The target is the acyl-coenzyme A thioesterase PaaI from Actinomycetota.

Target sequence: MQRDRASAALGMTVQVDEPGRAVVSMVVRDDMLNGFSITHGGMMFSLADTAFALACNEDDRVTVAAGADITFLKSTTAGQTLTATAVRRVISGRTGLYDVTVTDETGDAVAEFRGRSVITNRA

Starting binder sequence: SSKEQRAAFIIVSRVFENFAPLVEGEHPETVERYREALLEAIRNGDEERAEEVLESFLRFVSEALN

Folding the sequences together gives this model.
Amino acid sequence: MQRDRASAALGMTVQVDEPGRAVVSMVVRDDMLNGFSITHGGMMFSLADTAFALACNEDDRVTVAAGADITFLKSTTAGQTLTATAVRRVISGRTGLYDVTVTDETGDAVAEFRGRSVITNRA
Amino acid sequence: SSKEQRAAFIIVSRVFENFAPLVEGEHPETVERYREALLEAIRNGDEERAEEVLESFLRFVSEALN
Repeated sequence: MQRDRASAALGMTVQVDEPGRAVVSMVVRDDMLNGFSITHGGMMFSLADTAFALACNEDDRVTVAAGADITFLKSTTAGQTLTATAVRRVISGRTGLYDVTVTDETGDAVAEFRGRSVITNRA
Repeated sequence: SSKEQRAAFIIVSRVFENFAPLVEGEHPETVERYREALLEAIRNGDEERAEEVLESFLRFVSEALN
């Protein structure tokens, strides 16, 4: 497998990182498909999960993922730029729900992701 | 900045844990060795080392799945 060292492991760019909101983009490359024997689904999940993790991590509290679901809506291929936009939907007590939409360059949703977080203790 | 560093470490950690299950069953000691190296890089605030560890790990995953 060949990887572009400049962006292979961290081919994601953080565009927004705020409490309850994060935007992360990734350019899909050929080596992401071949090098891991993983379809676009696995990389798309990782992109959405990264945006979710940024959105739910704040300075004062340890917040962990308690579960996530993803639905793939549209296939993607190398050369596309995918953007994951994570937003907090609600916090109720220690539980948070976050929605992540992954869009392509045209703004079409290619995946929808919902993450559940739990605030476990104080930092 | 420390915010940018924290984001970098979150990203590296999430990518590692998303791919570790693909090989952990057959290579548990190797995965643990990578996890320990990653955590040490994070503890030391060493972003470059953390990225190097992740890249090496993803290469290992690629080879193990062929």

All structures and binding outcomes here are computed, and none comes from an experiment.

## Design 1: F19Y

F19Y, in the binder's first helix, is predicted to be deleterious. In the starting sequence, our first template, Phe19 rests against the target's Ile38 and Met43. Tyrosine adds a hydroxyl, and the binder can no longer be placed reliably. A longer, more polar ring may suit these hydrophobic neighbors poorly.

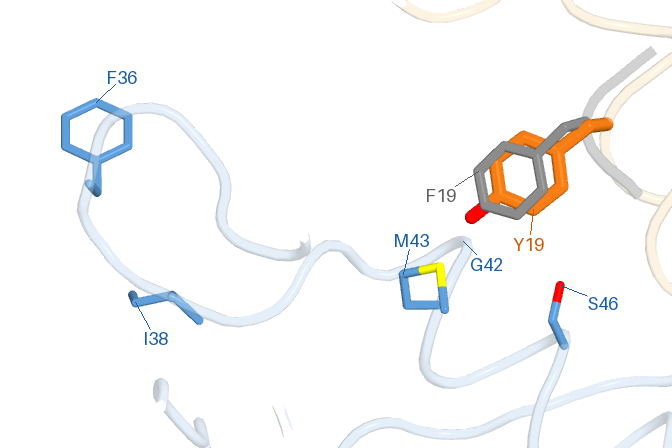
F19Y near the target's Ile38 and Met43, with the old side chain gray, the new one orange and target residues blue. These views use one predicted model apiece and draw its polar contacts as dashes; the text counts only contacts that most of the models share.

## Design 2: R59K

The swap R59K, in the third helix, is predicted to be neutral. Neither arginine nor lysine keeps a lasting hold on the target, and the positive charge is preserved. The template keeps Arg59.

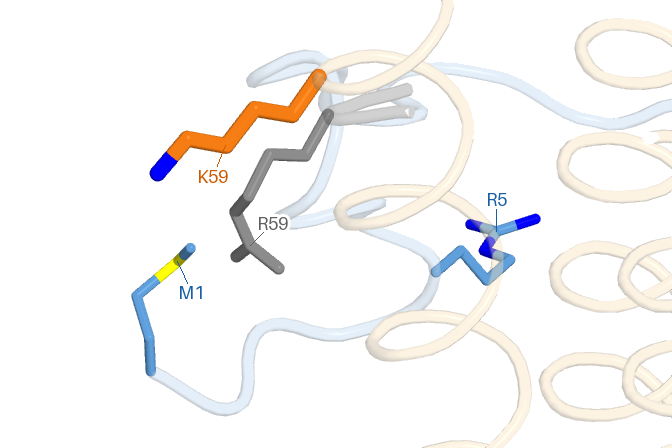
R59K with the target's Met1 and Arg5.

## Design 3: R14E

R14E is computed to be unfavorable. Arg14, in the binder's first helix, forms a salt bridge with the target's Asp49 and lies against Ala53 on the same target helix. With glutamate, no dependable binding arrangement emerges, plausibly because an attraction has become a repulsion.

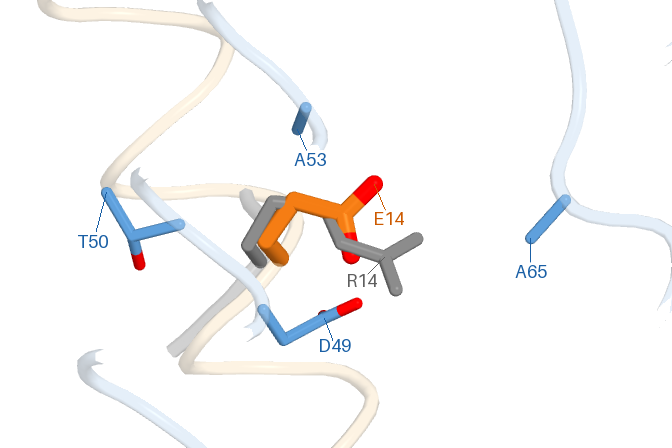
R14E with the target's Asp49, Thr50, Ala53 and Ala65.

## Design 4: F19L

For F19L, the predicted effect is strongly beneficial. Leucine keeps phenylalanine's contact with the target's Met43, gives up Ile38, and the binder shifts position. Its Val15 now meets the target's Met12 and Ser46, and its Leu22 reaches His40. Binder Ile10 meanwhile leaves target Ala53, and binder Glu55 leaves target Ala9.

The smaller hydrophobic side chain may let the helix settle more closely, so the gain could lie largely beyond position 19. This design becomes the template.

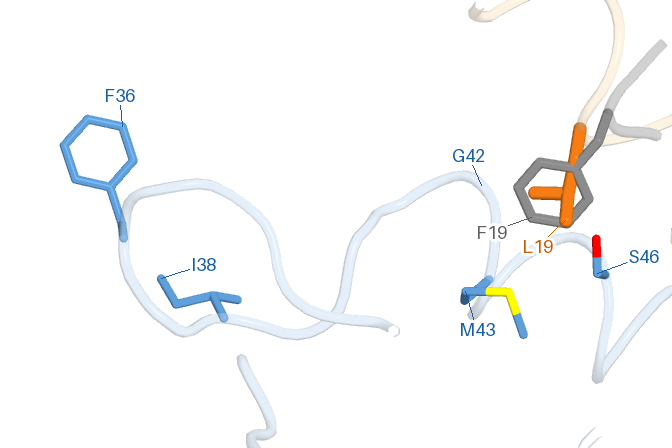
F19L with the target's Phe36, Ile38, Gly42, Met43 and Ser46.

## Design 5: A7G

A7G is computed to be highly unfavorable. Ala7, in the binder's first helix, only grazes the target's Asp17 and Leu54, yet with glycine the placement becomes uncertain. Such light contacts hardly explain the loss. Glycine's flexibility may weaken the helix itself.

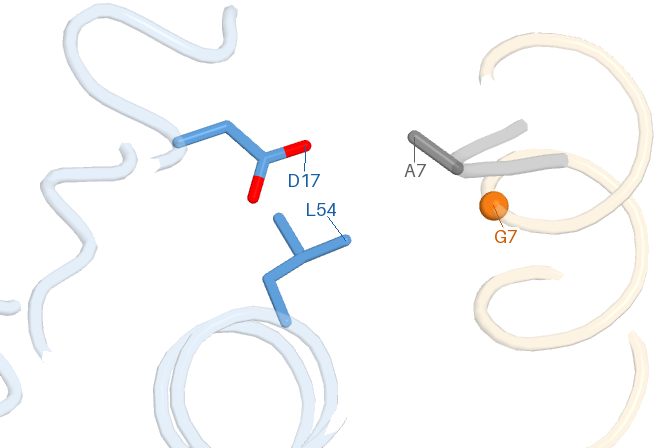
A7G with the target's Asp17 and Leu54.

## Design 6: L58H

The third-helix swap L58H is predicted to be beneficial. Leu58 sits against the target's loop residues Leu10, Asp31 and Met32. Histidine loses Met32 but keeps the others and adds a hydrogen bond to the backbone of Asp31. The binder's Ser62 also bonds to that residue's backbone.

Loops often leave backbone groups available, which probably favors a side chain that can both fill space and hydrogen bond. His58 joins Leu19 in the template.

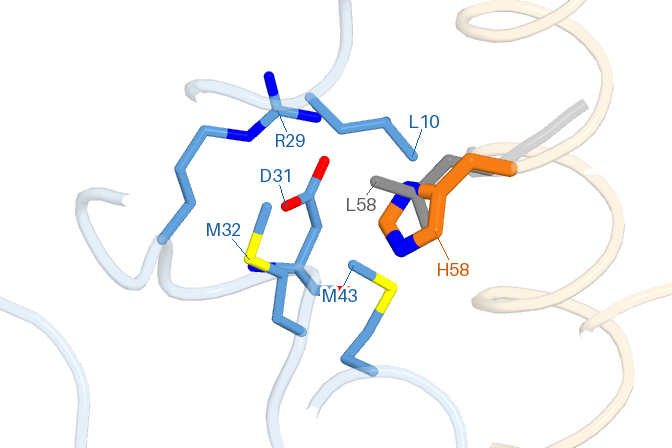
L58H with the target's Leu10, Arg29, Asp31, Met32 and Met43.

## Design 7: E55Y

With E55Y, the computed result is very unfavorable. Glu55, in the binder's third helix, lies against the target's Leu10, hydrogen bonds to its backbone and forms a salt bridge with the target's Arg29. Tyrosine trades all this for contact with Ala9.

The binder's Val15 gains target Leu10 but loses Ser46, while binder Leu19 and Glu51 leave target Met43 and Ala9, respectively. Removing the acid seems to unsettle both binding helices.

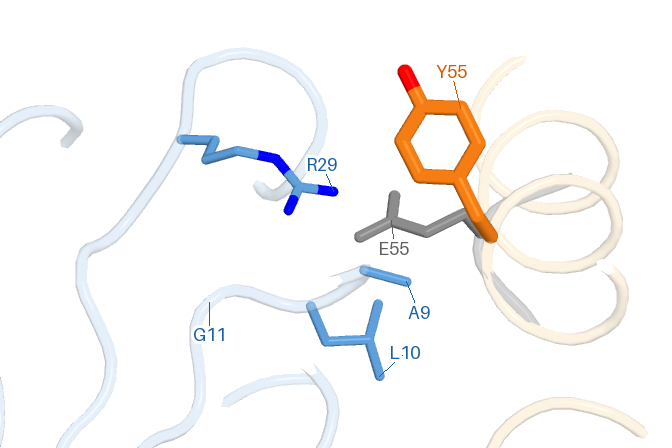
E55Y with the target's Ala9, Leu10, Gly11 and Arg29.

## Design 8: R14H

R14H is predicted to be deleterious. Histidine still touches the target's Ala53, but offers Asp49 a hydrogen bond and close contact in place of the salt bridge. The binder's Leu19 also loses the target's Met43. Shorter and usually uncharged, histidine appears to be an incomplete substitute for arginine.

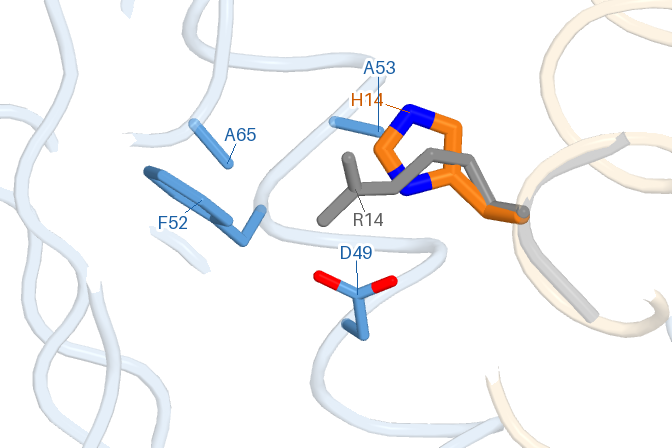
R14H with the target's Asp49, Phe52, Ala53 and Ala65.

## Design 9: V15H

Computation finds V15H markedly unfavorable. Val15, in the binder's first helix, nestles against the target's Met12 and Ser46. Histidine keeps both, reaches Leu10 and hydrogen bonds to Ser46. Further hydrogen bonds join binder Asn18 to target Ser46 and binder His58 to target Asp31, but binder Leu19 parts from target Met43.

Extra contacts need not improve a design. The larger polar ring may fit poorly where valine sits comfortably.

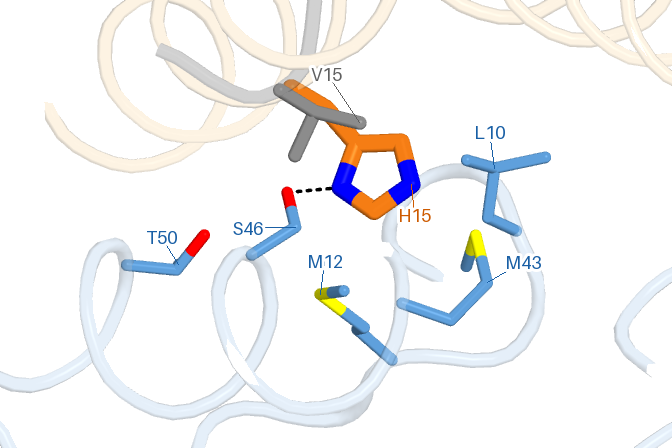
V15H with the target's Leu10, Met12, Met43, Ser46 and Thr50.

## Design 10: R14N

The swap R14N is predicted to be strongly deleterious. Asparagine touches the target's Asp49 and hydrogen bonds to it and to Thr50, but the salt bridge and the Ala53 contact disappear. The binder's Asn18 gains a hydrogen bond to target Ser46, while its Val15 and Leu19 lose target Ser46 and Met43, respectively. A short neutral amide apparently cannot replace arginine's reach and charge.

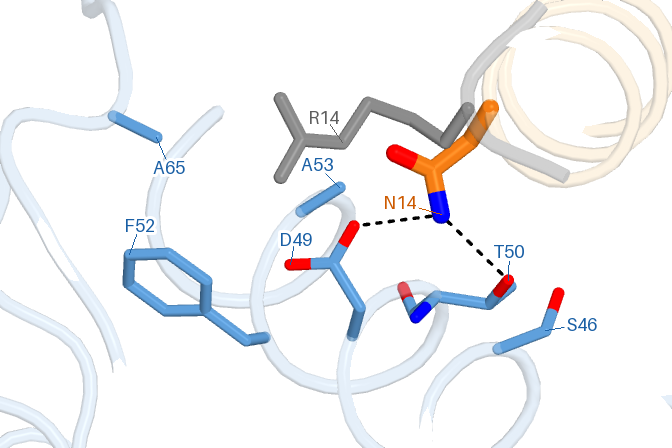
R14N with nearby target residues, including Ser46, Asp49, Thr50 and Ala53.

## Design 11: R14I

R14I is computed to be unfavorable. Isoleucine leans on the target's Asp49 and Ala53 but cannot form a salt bridge, and the binder's Leu19 again separates from the target's Met43. Hydrophobic bulk can imitate arginine's stem, but it offers the aspartate no partner.

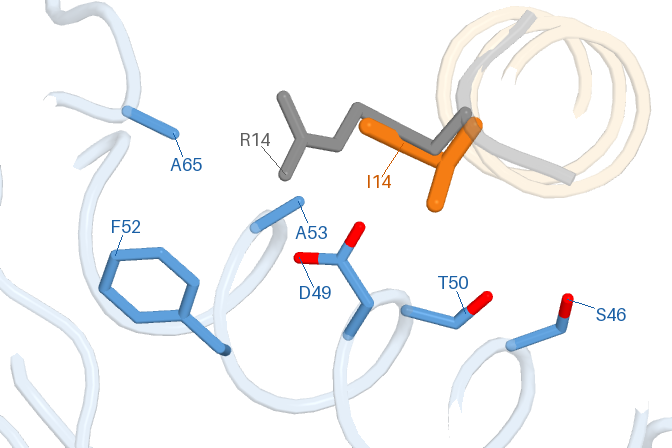
R14I with nearby target residues, including Asp49, Phe52 and Ala53.

## Design 12: I11H and N18W

Together, the first-helix swaps I11H and N18W are predicted to be severely deleterious. In the template, Ile11 contacts the target's Thr50 and Leu54, while Asn18 touches the target's Phe45 and hydrogen bonds to Asp49. The altered binder has no trustworthy position on the target. A polar ring replacing isoleucine or a bulky one replacing asparagine could be responsible, and this design cannot separate the two.

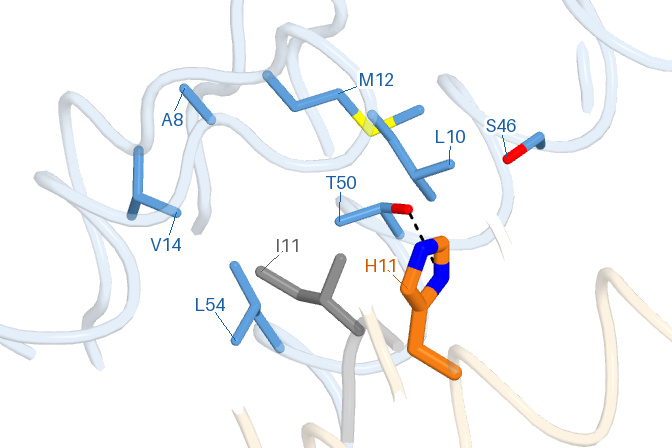
I11H with nearby target residues, including Met12, Thr50 and Leu54.

## Design 13: R6Y

The prediction for R6Y, early in the first helix, is deleterious. Arginine and tyrosine both just brush the target's loop residue Asn57, and the only addition is a contact between binder Ser62 and target Asp31. These contacts do not account for the decline.

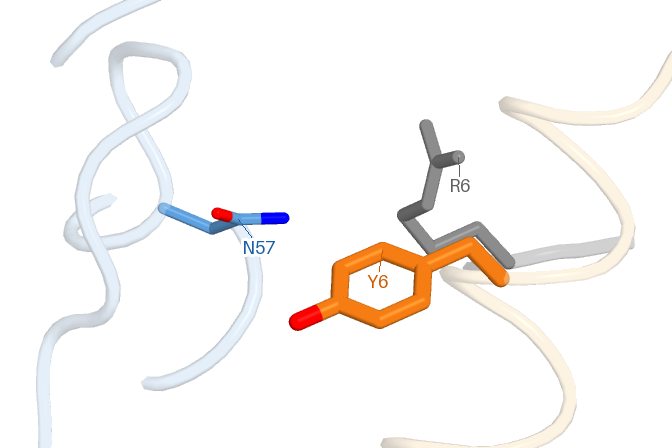
R6Y with the target's Asn57.

## Design 14: R6S

R6S is likewise computed to be unfavorable. Serine, like arginine, makes only glancing contact with the target's Asn57. Since a large and a small neutral replacement both fare worse, arginine's charge or its support of the helix may matter, though the contacts show neither.

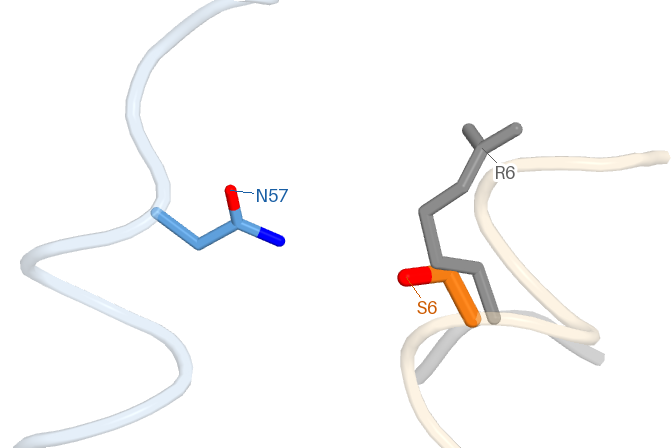
R6S with the target's Asn57.

## Design 15: E17I and E51N

The pair E17I and E51N is predicted to be beneficial. Position 17, in the binder's first helix, stays without persistent target contact. In the third helix, Glu51 touches the target's Ala9, whereas Asn51 also meets Ala8 and hydrogen bonds to the backbone of Ser7. The binder's Ile11 gains the target's Met12.

A short amide seems suited to this spot where a target helix gives way to a loop, but neither swap is tested alone, so neither can take the credit. Both enter the template.

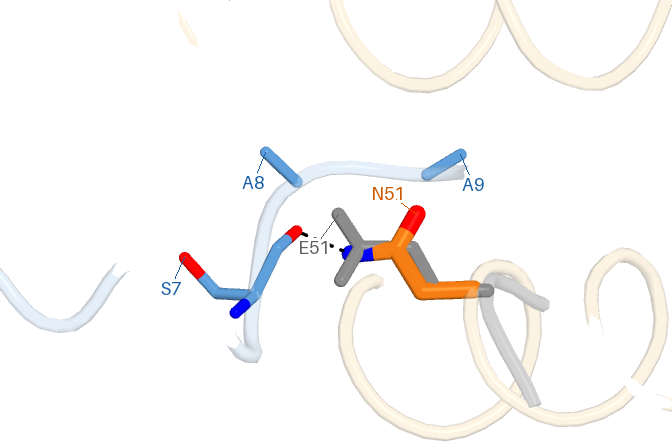
E51N with the target's Ser7, Ala8 and Ala9.

## Design 16: E47D

E47D is predicted to be neutral. Glu47, in the binder's third helix, does not consistently reach the target, and aspartate only skims the target's Ala6. Shortening this peripheral acid appears to matter little, and the template keeps glutamate.

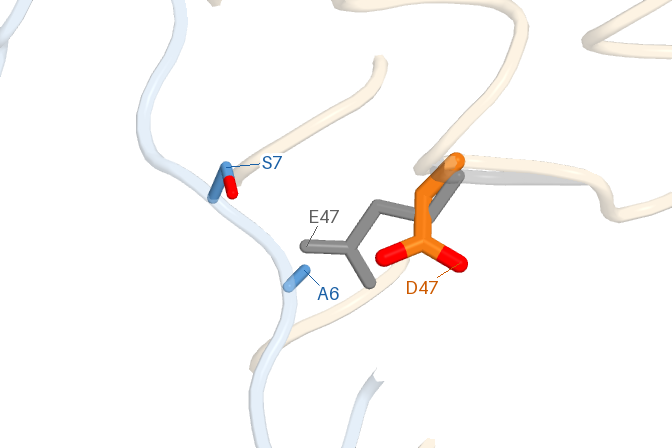
E47D with the target's Ala6 and Ser7.

## Design 17: R14E

On the present template, R14E is again computed to be unfavorable. This time the binder can be placed. Glutamate retains the target's Ala53 but brings its negative charge close to Asp49, arginine's salt bridge partner, which supports the earlier inference of repulsion. A hydrogen bond gained between binder Arg6 and the backbone of target Asn57 does not make up the difference.

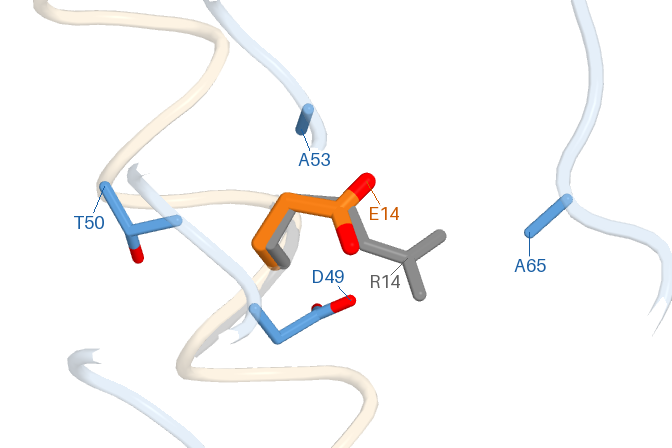
R14E with the target's Asp49, Thr50, Ala53 and Ala65.

## Design 18: V15A

Finally, V15A is predicted to be deleterious. Alanine loses valine's contact with the target's Met12 and only faintly meets Leu10 and Ser46. Binder Asn18 gains contact with target Ser46, and binder His58 a hydrogen bond to target Arg29, without recovering the loss. Alanine probably underfills a site where histidine is too large or too polar.

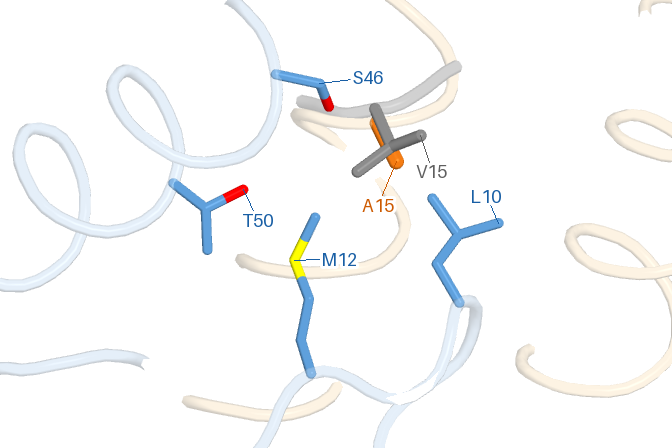
V15A with the target's Leu10, Met12, Ser46 and Thr50.

## What the target wants

Design 15 is the best overall, carrying F19L, L58H, E17I and E51N. Its modelled interface is confidently placed, and it is predicted to be a large improvement on the start.

Final binder sequence: SSKEQRAAFIIVSRVFINLAPLVEGEHPETVERYREALLEAIRNGDEERANEVLESFHRFVSEALN

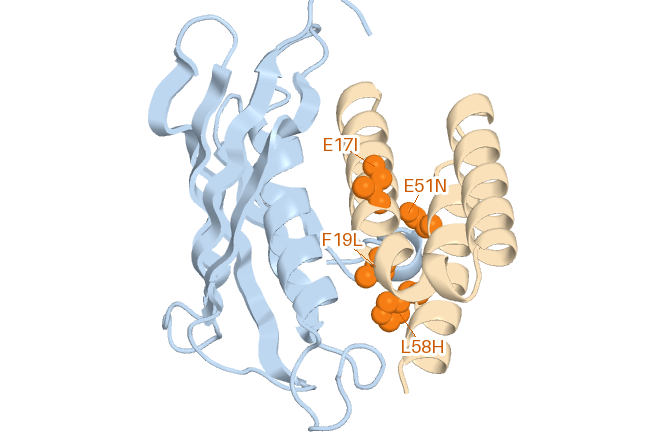
The whole final complex, with the target pale blue, the binder pale orange and side chains that differ from the start as orange spheres.

On the binder's first helix, the predictions favor a long, positive side chain at position 14, facing the target's Asp49. Arginine outperforms every replacement tried. Nearby they favor modest hydrophobic residues: Val15 against the target's Met12 and Ser46, and Leu19 against its Met43. That last contact vanishes in several poorer designs. The binder's Ile10, Ile11 and Asn18 extend this face along the target helix running from Phe45 to Leu54, while its Lys3 and Arg6 hydrogen bond to the target's Asp17 and Asn57, respectively. Of these, only Arg6 is varied alone, and it is best retained.

On the third helix, the predictions favor polar side chains that engage the target's loops. Glu55 pairs with the target's Arg29 and the backbone of Leu10, while His58 and Ser62 bond to the backbone of the target's Asp31. The binder's Leu54 adds hydrophobic contact with target Leu10, and its Asn51 reaches the backbone of target Ser7, although that swap's benefit is seen only alongside Ile17.

The predictions argue against glycine at binder position 7, an acidic or neutral residue at 14, alanine or histidine at 15, aromatic rings at 19, tyrosine at 55, and His11 combined with Trp18. Conservative swaps at 47 and 59 make little difference. Overall, they favor matched charges and well-fitted side chains over simply adding hydrogen bonds.